The target is a Cro/CI family transcriptional regulator from Neisseriales.

Target sequence: MKKSIVLAYFGGVTKTANALKVKQPSVSLWPDELPFSVLGRIAHFQPEAWRDLAGSELVSKPPSGDDSIE

Starting antibody Fv, numbered sequentially along each chain: VH: QVQLQESGPGLVKPSETLSLTCTVSGYSISETYQLGWIRQPPGKGLEWIGSIFSLGITGYNPSLKTRVTISVDTSKNQFSLKLSSVTAADTAVYYCARFLNYADEDDPDEDPLEDIWGQGTMVTVSS VL: QSALTQPPSASGSPGQSVTISCTGTSSDFGRYGLVSWYQQHPGKAPKLMIYEDSKRPSGVPDRFSGSKSGNTASLTVSGLQAEDEADYYCSSDSYAHSYVFGGGTKLTVL

Structure prediction before any mutation:
Amino acid sequence: MKKSIVLAYFGGVTKTANALKVKQPSVSLWPDELPFSVLGRIAHFQPEAWRDLAGSELVSKPPSGDDSIE
Amino acid sequence: QVQLQESGPGLVKPSETLSLTCTVSGYSISETYQLGWIRQPPGKGLEWIGSIFSLGITGYNPSLKTRVTISVDTSKNQFSLKLSSVTAADTAVYYCARFLNYADEDDPDEDPLEDIWGQGTMVTVSS
Amino acid sequence: QSALTQPPSASGSPGQSVTISCTGTSSDFGRYGLVSWYQQHPGKAPKLMIYEDSKRPSGVPDRFSGSKSGNTASLTVSGLQAEDEADYYCSSDSYAHSYVFGGGTKLTVL
């Protein structure tokens, strides 16, 4: 999940920090591809945002084998 | 009193698929927690296999990624691991876990998510 | 091997302090990597001792402390007791869609 998509969803760094219960400098330091701890924060604190963002076509999964579905 | 319990065959033949189930009690896995599988070969260190969040978002260890599938069955309150094409190198104790993956710095009503591990199950790959 | 390097062993006498290091190979680990520390006694599942670099779960004594500076995280065990003899692992989520564990440190109480 890309940081830019999450920032756009919440309306910028400050609003994202407030929504996810972190300090604004922490959000500024996050990498472009968000770590699992950030995904867990979205899923826990903002379940509606998680449903919107996790269901987005902007998150691609690499293909696996015929029998290796997600 | 959340509990996780691994189950599955203790012996798997080379080239076959290792299949384990983690049964969760004390909370619904339809909640938004990170659930994962970790293994430990005898006398060696811990290795993360992969994790799953709600809505089927997964992440896998790059060294195992082509052979691993983690899935959730919410009707049974279970999540599972499939590891295909096993070799002797896949012999290990396998743990399922719910990871503590955040802290609330400013919310006094936030329930701390406990990091909870199953007891582990030994899986041997041998003919 | 592991992206997180730990010394294979550490030791101290009862009542002393021991520090176990965990060093990442990427500058991203130093910038935003969050570190957890696990204690594992033989035949037992790992137990979380420290999360988010320095925070203790409920029930973990305050003689266990964590810190991170640059690309190195540290677990310090003060007032060393015999029951602290165990294997200790650091872990981090500094890589997207991935967790890593350190190779582990066997702590011996002399």
């Amino acid at each position: 999940m890309k940081k830019s998509i999450v920032l756009a969803y919440f309306g910028g760094v400050t609003k994202t920090a407030n929504a996810l219960k972190v300090k604004q400098p922490s959000v500024s330091l996050w990498p472009d591809e968000l770590p699992f701890s950030v995904l867990g924060r979205i899923a826990h604190f903002q379940p509606e945002a998680w449903r919107d963002l996790a269901g987005s076509e902007l998150v691609s999964k690499p293909p696996s084998g015929d029998d290796s579905i997600e | 009193q959340v509990q996780l319990q691994e189950s599955g065959p203790g012996l798997v033949k080379p080239s076959e698929t290792l299949s384990l189930t983690c049964t969760v009690s004390g909370y619904s896995i339809s909640e938004t927690y990170q659930l994962g599988w970790i293994r430990q070969p005898p006398g060696k260190g811990l290795e993360w296999i992969g994790s799953i969040f709600s809505l089927g978002i997964t992440g896998y260890n790059p060294s195992l990624k082509t052979r691993v599938t983690i899935s959730v069955d919410t009707s049974k309150n279970q999540f599972s691991l499939k590891l295909s094409s096993v070799t002797a190198a896949d012999t290990a104790v396998y743990y399922c876990a719910r990871f503590l993956n955040y802290a609330d710095e400013d919310d006094p009503d936030e329930d701390p998510l406990e990091d909870i591990w199953g007891q582990g199950t030994m899986v041997t790959v041998s003919s | 091997q592991s992206a997180l390097t730990q010394p294979p062993s550490a030791s101290g006498s009862p009542g002393q302090s021991v520090t176990i290091s965990c060093t990442g190979t990427s500058s991203d680990f130093g910038r935003y990597g969050l570190v957890s520390w696990y204690q594992q006694h033989p035949g037992k599942a790992p137990k979380l001792m420290i999360y988010e670099d320095s925070k203790r779960p409920s029930g973990v004594p305050d003689r266990f402390s964590g810190s991170k500076s640059g690309n190195t995280a540290s677990l310090t065990v003060s007032g060393l007791q015999a029951e602290d003899e165990a294997d200790y692992y650091c872990s981090s989520d500094s890589y997207a869609h991935s967790y890593v564990f350190g190779g582990g440190t066997k702590l011996t109480v002399l």

All structures and binding effects here are computed predictions, not laboratory measurements.

Q: Should I expect heavy D104G to leave binding intact, or change it?

A: Leave it about intact, the model predicts. Heavy Asp104 in CDR-H3 rests against target Lys21 and Phe45, which glycine hardly reaches. The pose shifts and new contacts, including heavy Ile57 against target Leu58, may compensate. The starting design remains the parent sequence.

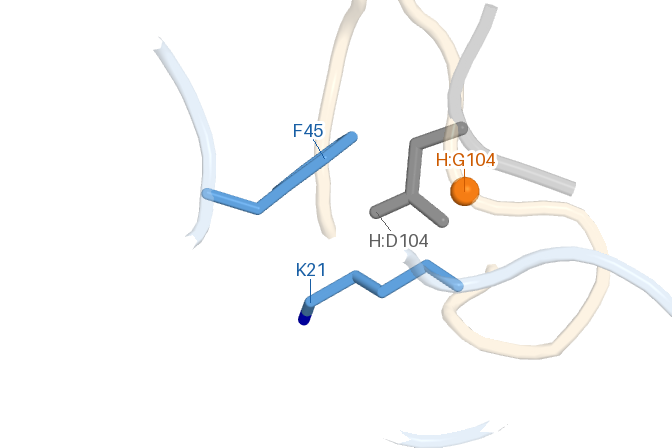
Heavy D104G beside target Lys21 and Phe45, with the old side chain gray, the new one orange and target residues blue. Here and below, any dashes link polar atoms that lie close in one sampled model; the text follows the consensus of the predictions, so the two can differ.

Q: How does heavy Y60N alter the interaction with the target?

A: The predicted interaction is essentially unaltered. Neither tyrosine nor asparagine at this CDR-H2 position keeps a hold on the target. Light Asp93 loses contact with target Pro35 at no evident cost, and the mutation is not kept.

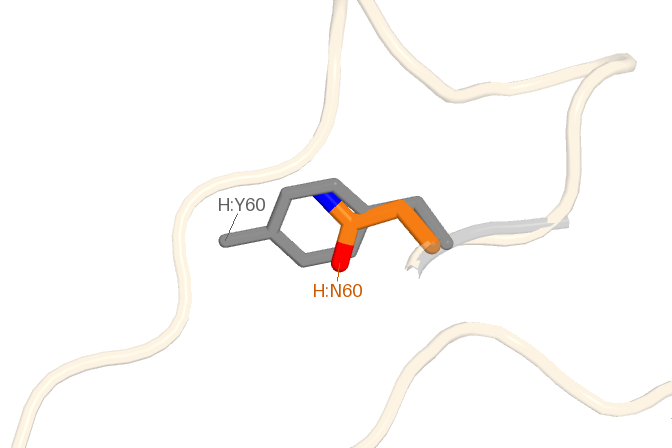
Heavy Y60N, with the old binder overlaid on the new pose and no target residue close enough to draw.

Q: Would heavy Y102H make a stronger or a weaker candidate?

A: Neither; it is modelled as about equivalent. Heavy Tyr102 in CDR-H3 lies against target Arg41, His44 and Phe45 and hydrogen-bonds to His44. The smaller histidine ring stays on Arg41 and hydrogen-bonds to the target's Ser37 backbone, while heavy Asn101 picks up His44. This looks like an even trade, and tyrosine stays.

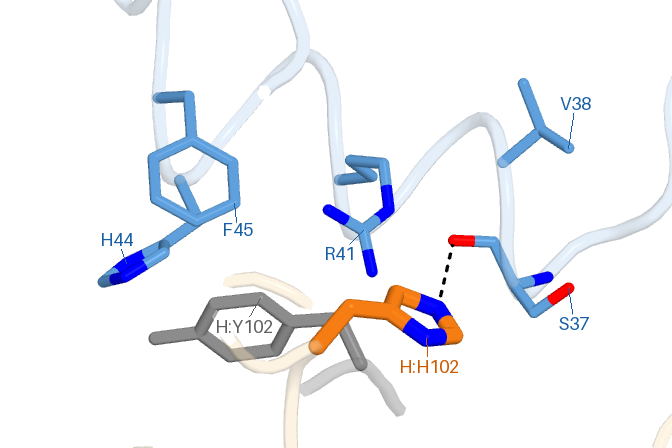
Heavy Y102H among target Ser37, Arg41, His44 and Phe45.

Q: Tighter or looser binding after heavy I57L/G59N/E105D with light Y99F?

A: Looser, by prediction, and with no reliable pose. In the parent sequence, heavy Ile57 touches target Trp50 and Ala54, heavy Glu105 touches target Lys23, and both light Tyr99 and, faintly, heavy Gly59 meet target Phe36. No single mutation can be blamed, and none is kept.

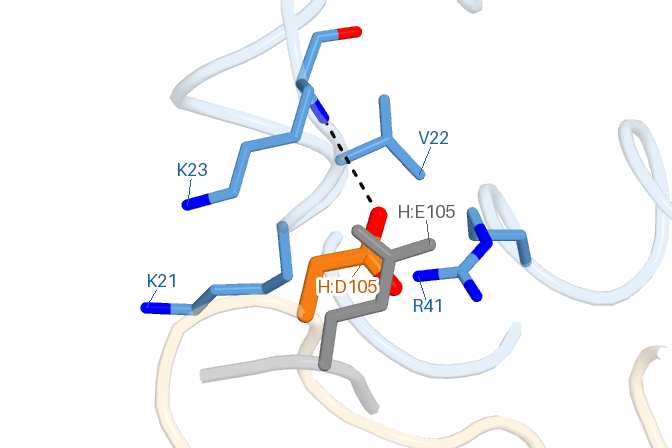
Heavy E105D near target Lys21, Val22, Lys23 and Arg41.

Q: Suppose light Y32F were present. Would this be a poorer binder?

A: No, it is predicted to be about as good. Light Tyr32 in CDR-L1 covers target Leu29 and Pro31, while phenylalanine keeps only Pro31 in a shifted pose. The hydroxyl seems dispensable, but the parent sequence stands.

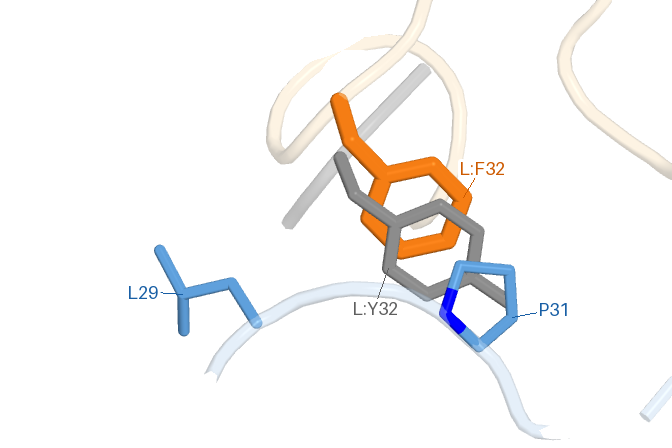
Light Y32F beside target Leu29 and Pro31.

Q: Should I expect heavy E31D with light Y32W to change binding?

A: Yes, for the better, according to the model. Light Trp32 spans target Pro31 and Pro35, where tyrosine met Leu29 and Pro31. Broad aromatic rings sit well against prolines, and heavy position 31 in CDR-H1 makes no lasting contact either way. Tryptophan is thus the likelier cause, though it is not tested alone. Both mutations enter the parent sequence.

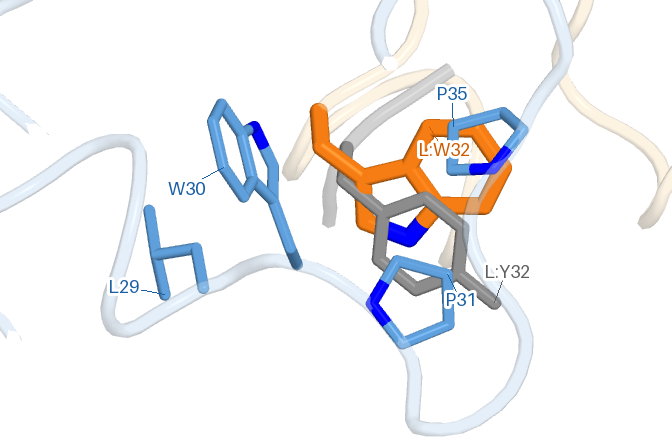
Light Y32W near target Leu29, Trp30, Pro31 and Pro35.

Q: What does heavy L55E/L100Q/E105A with light H97N do to the interaction?

A: The predicted interaction is enhanced. In CDR-H2, heavy Glu55 keeps leucine's contacts with target Arg51 and Ala54, adding a salt bridge to Arg51 and a hydrogen bond to Trp50. In CDR-H3, Gln100 hydrogen-bonds to target His44, which leucine only touched. Heavy Ala105 trades target Lys23 for Val22 and a backbone-to-backbone hydrogen bond with Lys21. Light position 97 moves from target Glu33 to Glu70.

The new polar pairings plausibly help, but the credit belongs to the group, and all four mutations carry forward.

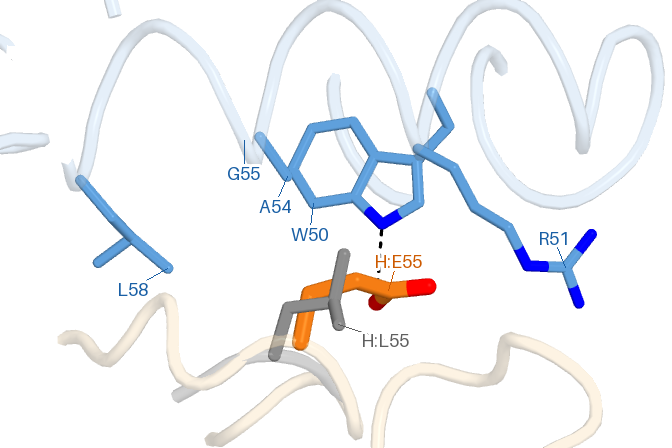
Heavy L55E near target Trp50, Arg51 and Ala54.

Q: Is heavy T32I/E55L with light W32Y/N97K a stronger or a weaker candidate?

A: Weaker, the prediction suggests. Heavy Ile32 loses threonine's contacts with target Ala43 and Trp50, and heavy Leu55 cannot form glutamate's salt bridge or hydrogen bond. Light Tyr32 holds the target prolines but not Leu29, which tryptophan reaches in the parent sequence. Light Lys97 leaves target Glu70 and only grazes Phe36. Any of these losses could matter, and the set is dropped.

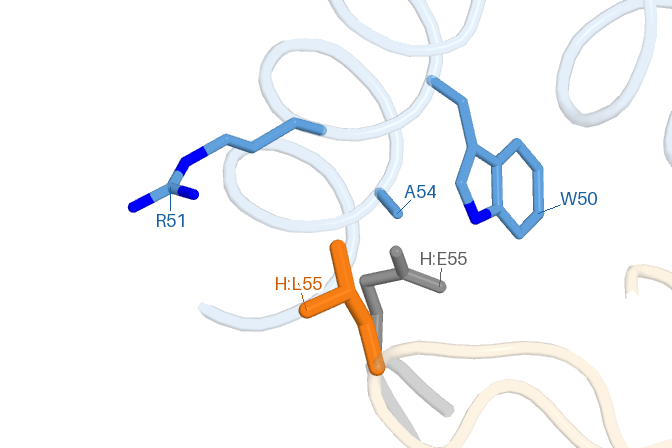
Heavy E55L beside target Trp50, Arg51 and Ala54.

Q: Tighter or looser after heavy E55D/A103E?

A: Much looser, in the model, which finds no dependable pose. Aspartate may be too short for heavy Glu55's bonds to target Trp50 and Arg51. Heavy Ala103 hydrogen-bonds through its backbone to target Arg41, and a larger side chain might disturb that fit. The two effects cannot be separated, and neither mutation is kept.

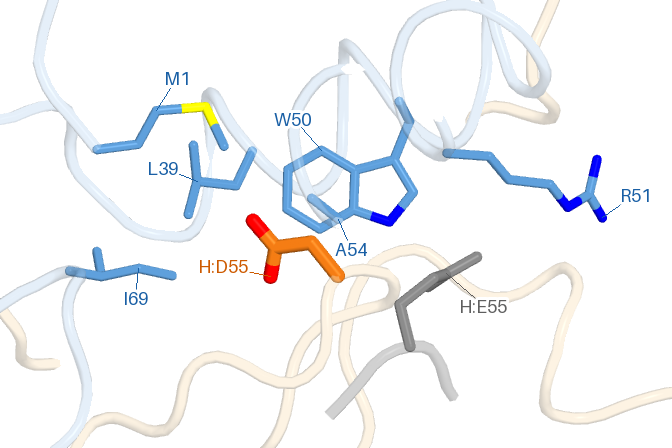
Heavy E55D overlaid on the earlier pose, near target Trp50, Arg51 and Ala54.

Q: With light S94T, would this become a poorer binder?

A: Yes, a far poorer one by prediction, with no trustworthy pose. Light Ser94 has no regular target contact, so contacts do not explain this. Threonine's extra methyl might distort CDR-L3 beside Asp93, which engages target Ser37. Serine stays.

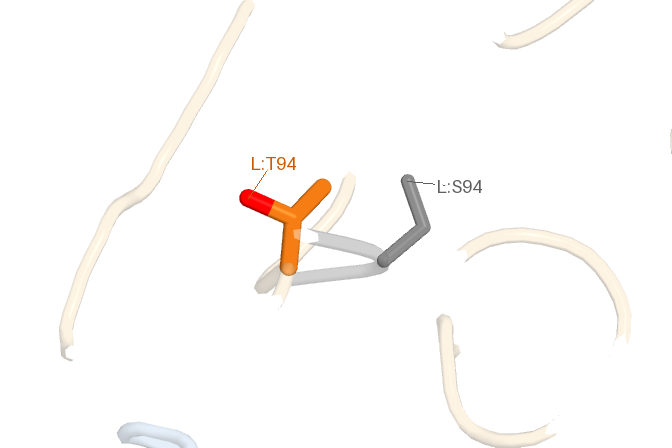
Light S94T, with no target residue close enough to draw.

Q: Would heavy I52L/I57S leave binding intact, or change it?

A: Change it, much for the worse, says the model, and the pose becomes uncertain. Heavy Ile52 only brushes target Phe36, but heavy Ile57 nestles among target Trp50, Ala54, Glu57, Leu58 and Ile69. A small polar serine would probably leave that largely hydrophobic patch uncovered, although I52L may contribute. Both isoleucines stay.

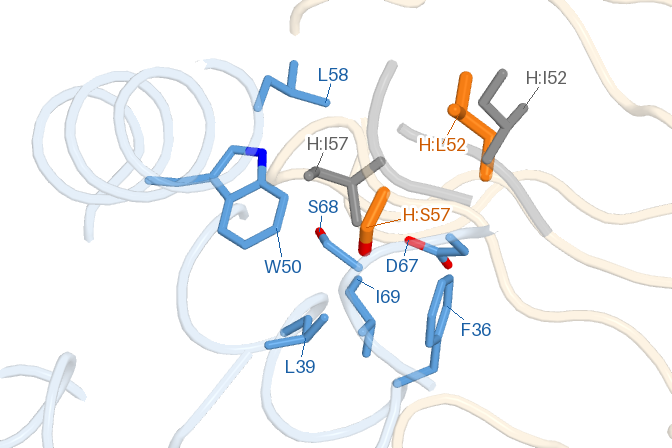
Heavy I52L/I57S overlaid on the earlier pose, near target Phe36, Trp50, Leu58 and Ile69.

Q: How does heavy Y102N alter the interaction?

A: The predicted interaction is greatly diminished, leaving no credible pose. Heavy Tyr102 lies across target Gly40, Arg41, His44 and Phe45. Since histidine is tolerated here in the starting design, asparagine's likely shortcoming is its lack of an aromatic ring. Tyrosine is retained.

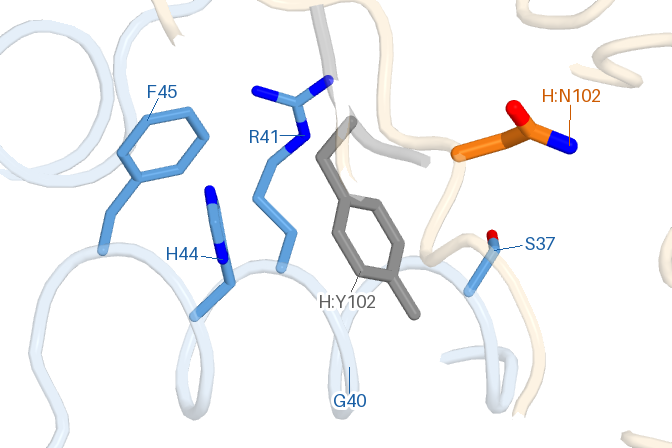
Heavy Y102N overlaid on the earlier pose, near target Gly40, Arg41, His44 and Phe45.

Q: Would heavy T32Y/Q34Y/E55G/Y102P make a stronger or a weaker candidate?

A: Far weaker, as modelled. On the heavy chain, Tyr32 swaps target Trp50 for His44, Tyr34 loses glutamine's contact with target Phe36, and Gly55 gives up glutamate's polar bonds. Pro102 keeps target Arg41, His44 and Phe45 but not Gly40. The pose shifts, breaking heavy Asp106's salt bridge to target Lys21. The damage may well be shared, and the parent sequence is unchanged.

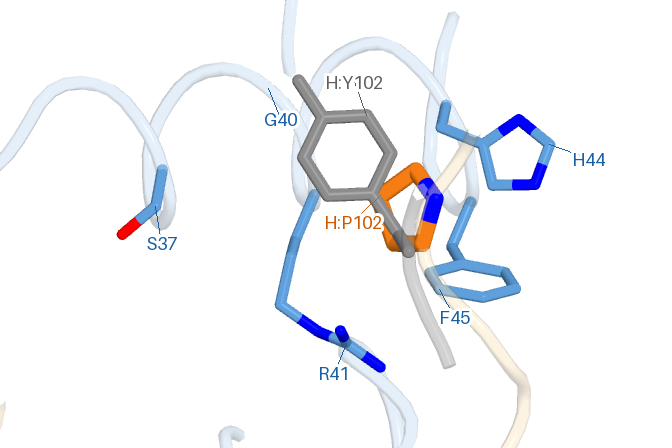
Heavy Y102P among target Gly40, Arg41, His44 and Phe45.

Q: Tighter or looser binding after heavy G59F?

A: Much looser, by prediction, with no convincing pose. Heavy Gly59 in CDR-H2 just skims target Phe36. A bulky ring there probably crowds the existing arrangement, so glycine stays.

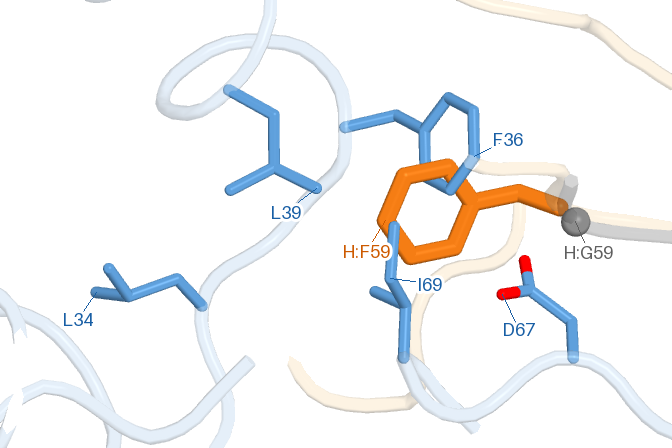
Heavy G59F overlaid on the earlier pose, near target Leu34, Phe36 and Leu39.

Q: Suppose heavy G59Y/D106E were present. Would binding be poorer?

A: Yes, it is predicted to be poorer. Heavy Tyr59 does settle against target Phe36 and Leu39, but the pose shifts. Heavy Phe53 loses target Gly40, and heavy Tyr102 and Asp104 lose target Phe45. Heavy Glu106 also forfeits aspartate's salt bridge to target Lys21 and only grazes Lys23. A ring at heavy position 59 seems to fit only at a cost elsewhere, though D106E may share the blame. Neither is kept.

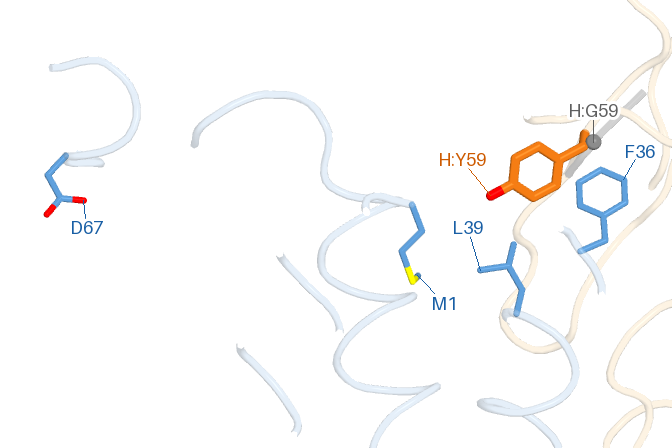
Heavy G59Y near target Phe36 and Leu39.

Q: Should I expect light K55E to leave binding intact, or change it?

A: Change it, for the better, the model predicts. Light Lys55 in CDR-L2 has no stable target contact, whereas glutamate forms a salt bridge with target Lys23. Replacing a like charge with an opposite one plausibly explains the gain. Heavy Ala105 also moves from target Val22 onto Lys21 and Lys23, and light Leu34 meets target Pro25. The mutation is kept.

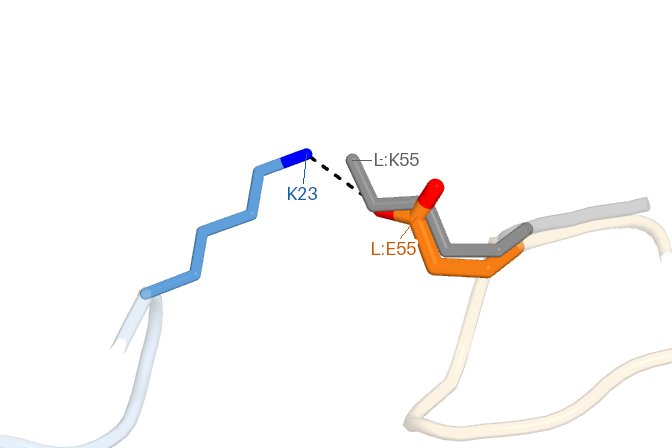
Light K55E beside target Lys23.

That candidate is the best overall, combining heavy E31D/L55E/L100Q/E105A with light Y32W/K55E/H97N. It is predicted to bind far better than the starting design, with moderate confidence in the modelled interface.

Final sequences: VH: QVQLQESGPGLVKPSETLSLTCTVSGYSISDTYQLGWIRQPPGKGLEWIGSIFSEGITGYNPSLKTRVTISVDTSKNQFSLKLSSVTAADTAVYYCARFQNYADADDPDEDPLEDIWGQGTMVTVSS VL: QSALTQPPSASGSPGQSVTISCTGTSSDFGRWGLVSWYQQHPGKAPKLMIYEDSERPSGVPDRFSGSKSGNTASLTVSGLQAEDEADYYCSSDSYANSYVFGGGTKLTVL

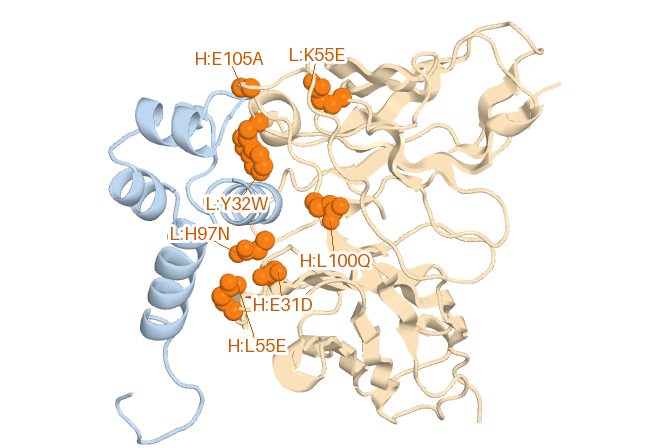
The final complex, with the target pale blue, the binder pale orange and the mutated side chains as orange spheres.

So what does this target want? The predictions favor hydrophobic cover for its helical face, with heavy Phe53 on target Phe36, Leu39, Gly40 and Trp50, and heavy Ile57 on target Trp50 and Leu58. They favor an aromatic ring at heavy 102 against target Arg41, His44 and Phe45, and another at light 32, perhaps best tryptophan, over target Pro31 and Pro35.

Acidic side chains suit the target's basic residues: light Glu55 for Lys23, heavy Asp106 for Lys21 and light Glu52 for Arg41. Light Asp93 hydrogen-bonds to target Ser37, and heavy Glu55 to target Trp50, although its Arg51 salt bridge is absent from the final model. The backbones of heavy Ala103 and Ala105 bond to target Arg41 and Lys21, respectively.

The predictions argue against bulk at heavy 59, asparagine at heavy 102 and threonine at light 94. Shortening heavy Glu55 or Ile57 also looks risky, though those mutations appear only alongside others.